Side-chain edits in a minibinder against a PqqD family protein

The binder covers two adjoining surfaces of its target, a PqqD family protein from candidate division MSBL1: a set of strands, and a helical face where hydrophobic side chains lie among charged ones.

Target sequence: MSNKLQKKGKLAKSEEGELVLMNDDDQVFEADRIVIAIWDRCEGDISSSELSEEISEKSGEDQDKIQAAVVKIVDQLENANLLKTTE

Starting binder, 70 residues: QFYRFRPRSIGSASPGAPGYPDVNLVDRREYRRELDEALERAPRALAAYAELMERAARAARSVEEEEALQ

Co-folded model of the target and the binder:
Amino acid sequence: MSNKLQKKGKLAKSEEGELVLMNDDDQVFEADRIVIAIWDRCEGDISSSELSEEISEKSGEDQDKIQAAVVKIVDQLENANLLKTTE
Amino acid sequence: QFYRFRPRSIGSASPGAPGYPDVNLVDRREYRRELDEALERAPRALAAYAELMERAARAARSVEEEEALQ
């Protein structure tokens, strides 16, 4: 079935003004903009491979390398309860 | 690590309890442009990250091969 990615949790800001991600168990994670942007893009409409294609489009970079990096980031977000894969 | 993703602190699981994270929720729509721009600029950074991980994996395999020849 579909393996689309659905973000979980919320975007928040620390007292220092940094953007952070908070999962459904109220655990807070520091994350670079690239990680937050990947998380935010996952609205249940895109798979990991489709996301990699979207990111690599018109870039000239090796799509397989981009996909490897995206898969790693997605795995970390899933382990942090910030993403889930729909069937 | 090439990109930052780590726990900030382990707070209480219950809102209002001591140790609950001191953060303010934001509307992601306020940051949509910034996040879209981050995705547009991501390809080179992500490819570089993948190359670093691939080099680390090759180095680990080479050590294992040297040990196996003994």
């Amino acid at each position: 079935m579909s393996n689309k990615l659905q973000k979980k949790g919320k975007l928040a800001k620390s007292e220092e003004g940094e953007l952070v991600l908070m999962n459904d168990d109220d655990q807070v994670f520091e994350a670079d903009r690239i990680v937050i942007a990947i998380w935010d893009r996952c609205e249940g409409d895109i798979s990991s491979s489709e996301l990699s294609e979207e990111i690599s489009e018109k870039s000239g970079e090796d799509q397989d390398k981009i996909q490897a990096a995206v898969v790693k980031i997605v795995d970390q977000l899933e382990n942090a309860n910030l993403l889930k894969t729909t069937e | 690590q090439f990109y930052r993703f780590r726990p900030r602190s382990i707070g209480s699981a219950s809102p209002g309890a001591p140790g609950y994270p001191d953060v303010n929720l934001v509307d992601r729509r306020e940051y949509r442009r910034e996040l879209d721009e981050a995705l547009e600029r991501a390809p080179r950074a992500l490819a570089a990250y993948a190359e670093l991980m691939e080099r680390a994996a090759r180095a680990a395999r080479s050590v294992e091969e040297e040990e196996a020849l003994q």

Every structure and change in binding here is computed, not measured. Each round edits the template, meaning the best binder so far.

1. With Y to H at position 31, in helix 1, predicted binding comes out about equal to the template's. Tyrosine hydrogen-bonds to target K13 and rests against target L19. Histidine keeps only the L19 contact, which suggests the hydrogen bond adds little. Y31 stays.

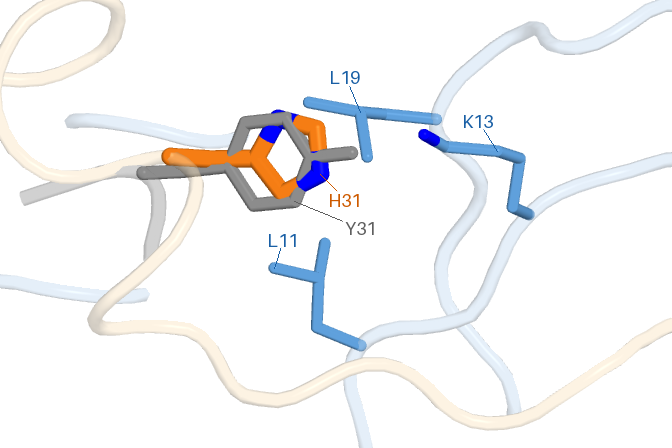
Y to H at position 31 beside target L11, K13 and L19, with the old side chain gray, the new one orange and target residues blue. Throughout, dashed lines are the polar contacts of just the one model drawn; the description keeps to bonds found in a majority of the models.

2. E to Q at position 51, in helix 1, is worth a look, because it hardly moves predicted binding. Glutamate forms a salt bridge with target K65, which neutral glutamine only grazes. The charge pair seems dispensable, and the template is unchanged.

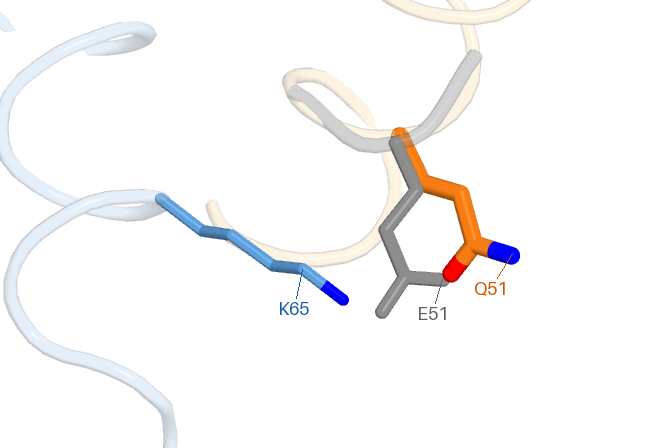
E to Q at position 51, with target K65.

3. With P to M at position 43, in helix 1, the binder is predicted to hold the target less firmly. Proline sits against target I55, S59 and E61. Methionine keeps I55 and reaches target I34 and I66, while binder L46 loses its contacts with I55 and I66. The longer side chain may be displacing a well-placed neighbor. P43 stays.

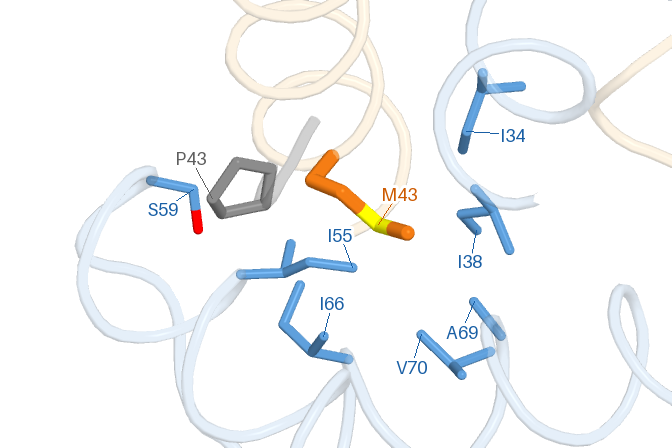
P to M at position 43, among target residues including I34, I55, S59 and I66.

4. For Y to F at position 20, in a loop, the prediction is a binder on par with the template. Removing the hydroxyl removes a hydrogen bond to target D26, and phenylalanine finds no lasting partner. That bond appears to matter little, and the edit is not kept.

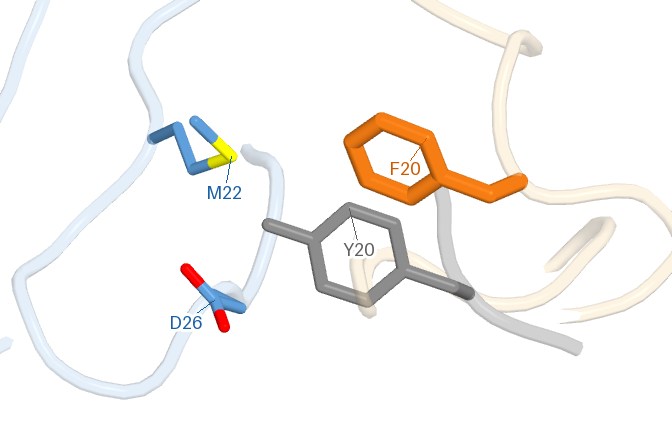
Y to F at position 20, with target M22 and D26.

5. With R to H at position 8, in the binder's strand, computed binding comes out level with the template's. Arginine's salt bridges to target E16 and E30 give way to a hydrogen bond with E30. Packing against target V28 and E30 survives, as does the backbone hydrogen bond to V28, which may be why the charge can be spared. R8 stays.

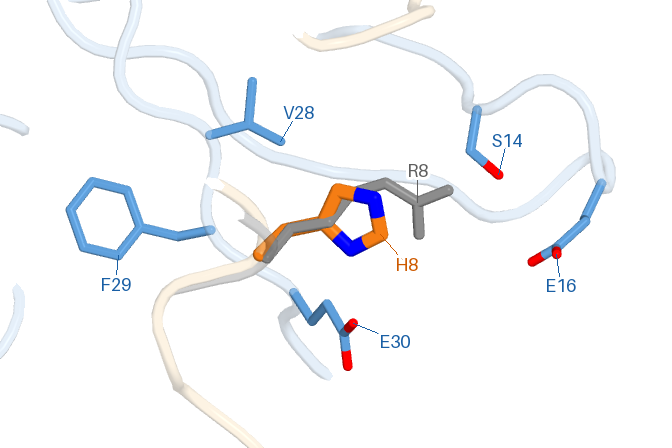
R to H at position 8, near target E16, V28 and E30.

6. P to V at position 7, in the loop before the strand, is worth a look, because it greatly improves predicted binding. Proline touches only target F29. Valine also reaches target Q76 and L77, and its backbone hydrogen-bonds to Q76. The surrounding loop shifts too: binder F5 gains target D32, I34 and I73, while binder Y3 lets go of target V35, I73 and Q76. The gain may owe more to this new seating than to valine's side chain. V7 enters the template.

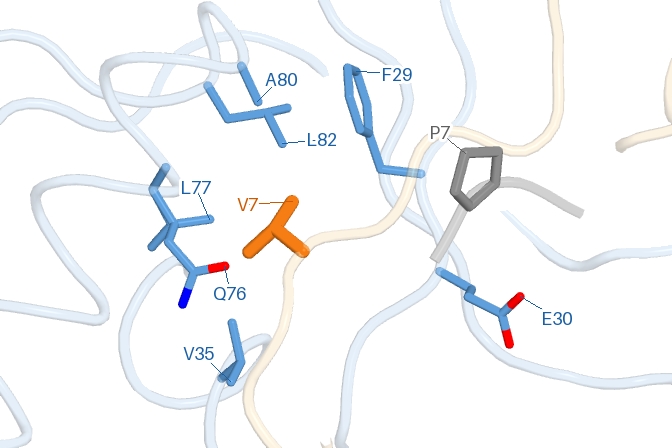
P to V at position 7, with the old binder laid onto the new pose, near target F29, Q76 and L77.

7. With R to A at position 44, in helix 1, the modelled binder holds the target about as firmly. Both residues merely brush target E61, so there seems to be little to lose. R44 stays.

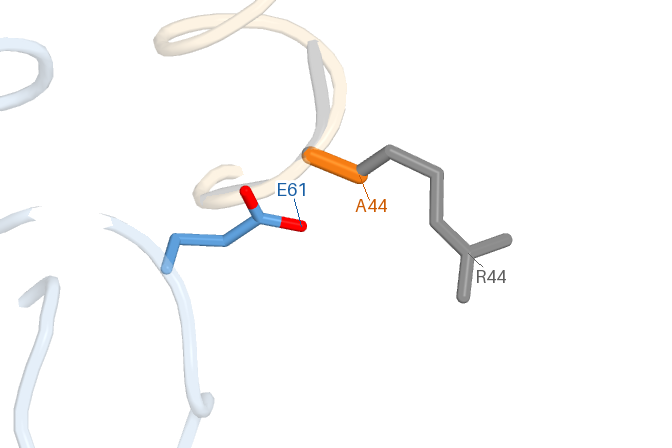
R to A at position 44, with target E61.

8. The variant with S to R at position 9, in the strand, is expected to bind much like the template. Either side chain lies against target F29, and arginine finds no salt bridge for its charge. S9 stays.

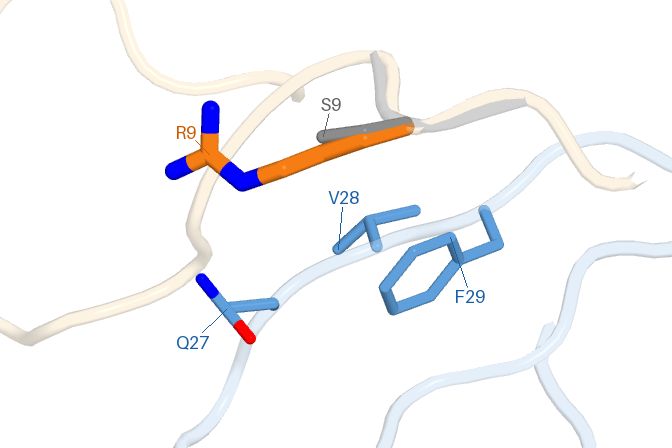
S to R at position 9, with target Q27, V28 and F29.

9. With two loop edits, F to S at position 5 and L to Q at position 25, predicted binding comes out about the same. Serine gives up phenylalanine's packing against target D32, I34, V35 and I73, and glutamine trades target K10 and M22 for K13. Binder R6 moves in against V35 and I73 and forms a salt bridge with D32, possibly making up for the missing ring. Neither edit is carried forward.

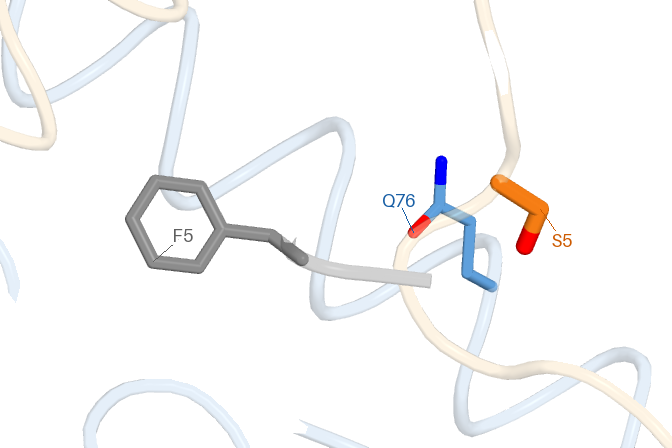
F to S at position 5, with the old binder laid onto the new pose, beside target Q76.

10. P to V at position 21, in a loop, deserves a look, because it improves predicted binding. Proline leans on target V28, whereas valine has no consistent contact in this model, so its own contacts don't explain the gain. Elsewhere, binder R8 gains packing with target E30, and binder S14 gains a hydrogen bond to target D26. Removing proline's backbone constraint may let the loop settle better. V21 joins the template.

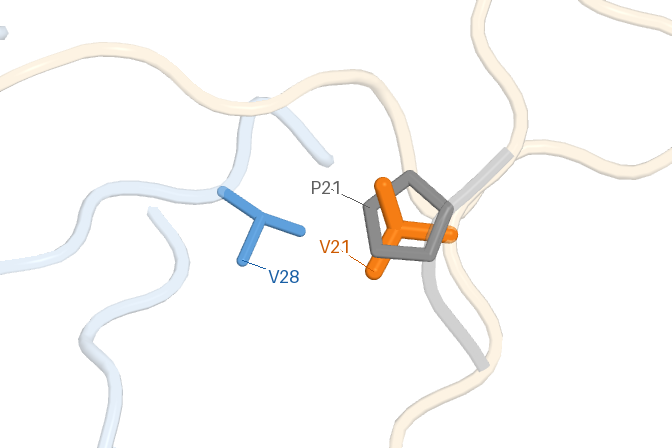
P to V at position 21, with target V28.

11. With S to R at position 14, in a loop, the binder is predicted to hold on about as firmly. Serine's hydrogen bond to target D26 disappears, and arginine only skims that residue despite its opposite charge. This argues against that bond alone explaining round 10. S14 stays.

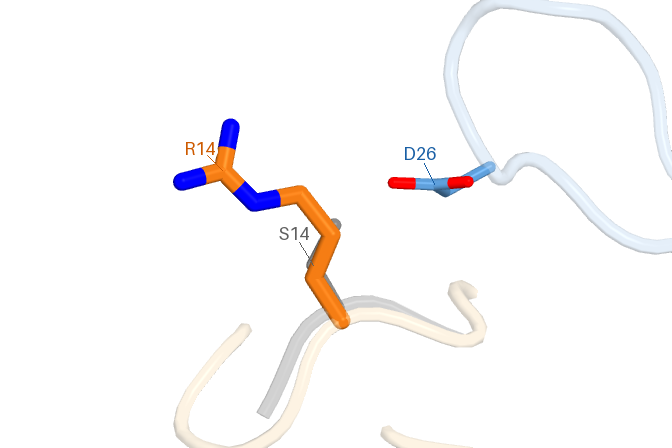
S to R at position 14, with target D26.

12. For D to P at position 22 plus L to P at position 25, both in a loop, the prediction is on par with the template. Binder P22 still touches target E15, without aspartate's like charge, while binder P25 loses leucine's contact with target K10. A gain and a loss may cancel, or neither may matter. Both edits are left behind.

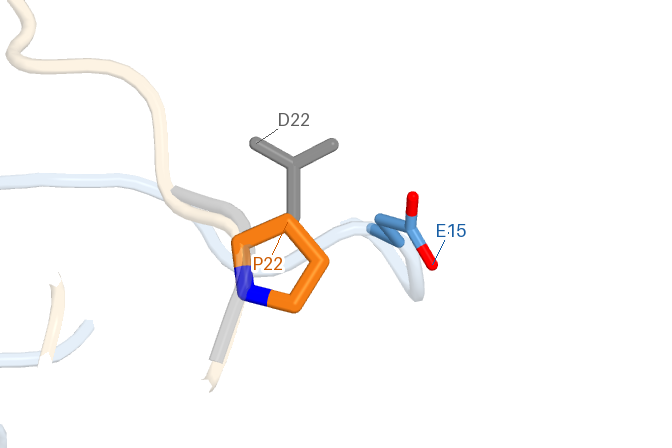
D to P at position 22, with target E15.

13. With R to N at position 4 and V to Y at position 7, both in the first loop, predicted binding comes out far weaker than the template's. Asparagine loses arginine's packing and salt bridge with target D32. Tyrosine keeps target F29 and Q76 but touches A80 instead of L77, and binder positions 5 and 7 both lose their backbone hydrogen bonds to Q76. The bulky ring may unseat the loop, though the two effects can't be separated. Neither edit is kept.

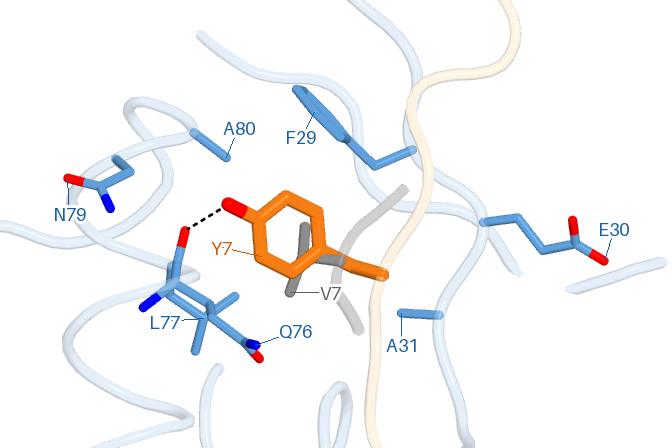
V to Y at position 7, near target F29, Q76, L77 and A80.

14. S to F at position 9 is worth a look, because it leaves predicted binding about where it is. Phenylalanine keeps serine's contact with target F29 and adds target Q27, while binder R8 loses its packing with target E30. Together with round 8, this suggests a tolerant strand position. S9 stays.

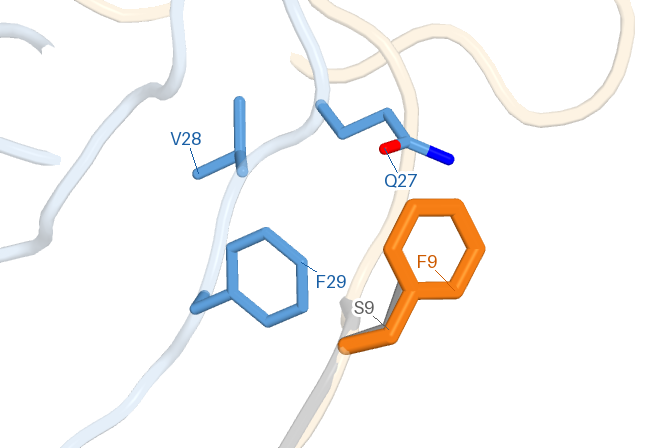
S to F at position 9, with target Q27, V28 and F29.

15. With E to M at position 51, in helix 1, the modelled binder holds the target about as firmly. Methionine lies along target K65 as glutamate does, but cannot form the salt bridge. As in round 2, the charge looks optional. E51 stays.

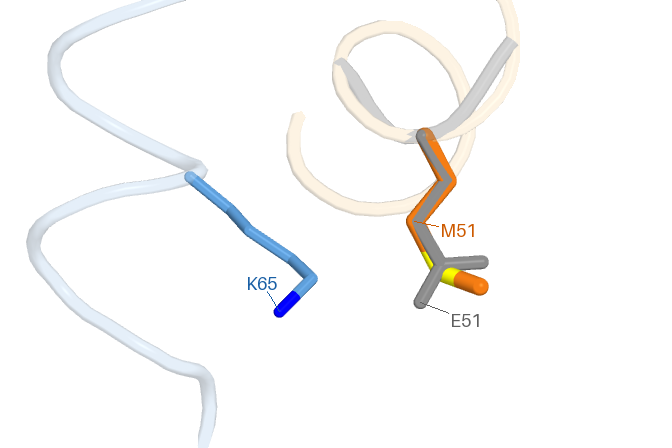
E to M at position 51, with target K65.

16. For V to P at position 7 plus A to G at position 60, both in loops, the prediction is a tighter binder than the template. Proline loses valine's backbone hydrogen bond to target Q76 but keeps the packing with target F29, Q76 and L77, a broader fit than the starting proline has. Binder R4 trades its salt bridge with target D32 for one with E30, and gains contact with target A31 and a backbone hydrogen bond to D32. Position 60 has no stable target contact before or after, but could act indirectly, so neither edit gets sole credit. Both are kept.

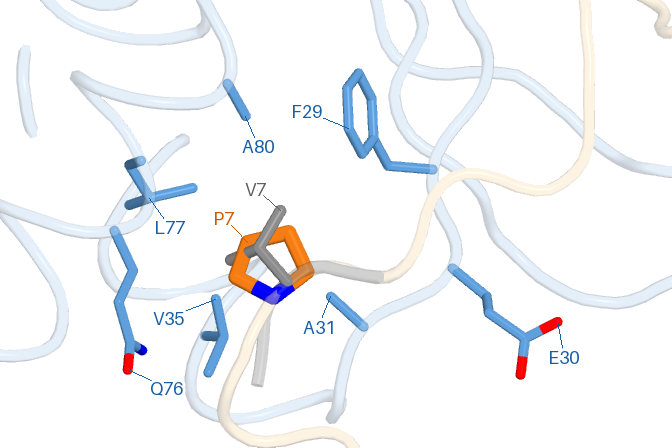
V to P at position 7, near target F29, A31, Q76 and L77.

The best design overall comes from round 16: QFYRFRPRSIGSASPGAPGYVDVNLVDRREYRRELDEALERAPRALAAYAELMERAARAGRSVEEEEALQ

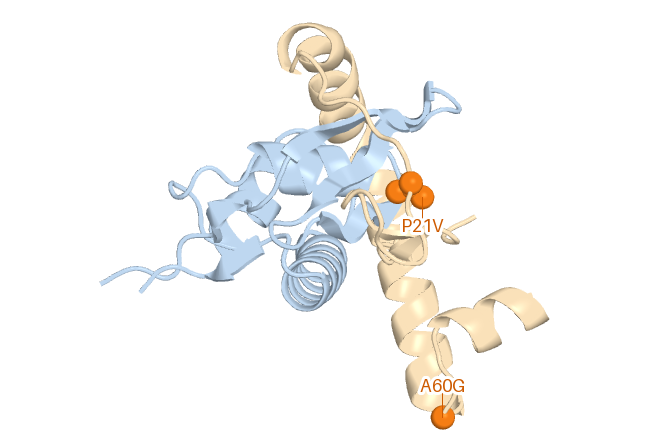
The final complex, with the target pale blue, the binder pale orange and side chains that differ from the start as orange spheres.

This design is predicted to bind far better than the start. With position 7 back to proline, it differs only by P to V at position 21 and A to G at position 60. In the final model binder V21 touches target V28, just as the starting proline does, so the advantage plausibly lies in how the loops and strand are seated.

Along the target's strands, the predictions favor backbone pairing: binder R8, I10, G11 and A13 with target E30, V28 and D26, and binder N24 and V26 with target K13 and L11. They favor valine over proline at position 21, and a compact nonpolar residue at position 7 seated against target F29, Q76 and L77. Nearby, binder R4 pairs with target E18 and E30, and binder F5 covers target V35 and I73, a job binder R6 seems able to take over.

On the helical face, the models place hydrophobic binder L35, L39, L46 and Y49 over target I36, I38, I55, I66 and I73, though no round edits them. Position 43 does better with compact proline than with methionine. The polar side-chain contacts at positions 8, 14, 20, 31 and 51 each look replaceable. What the predictions warn against is methionine at position 43, and asparagine at position 4 combined with tyrosine at position 7.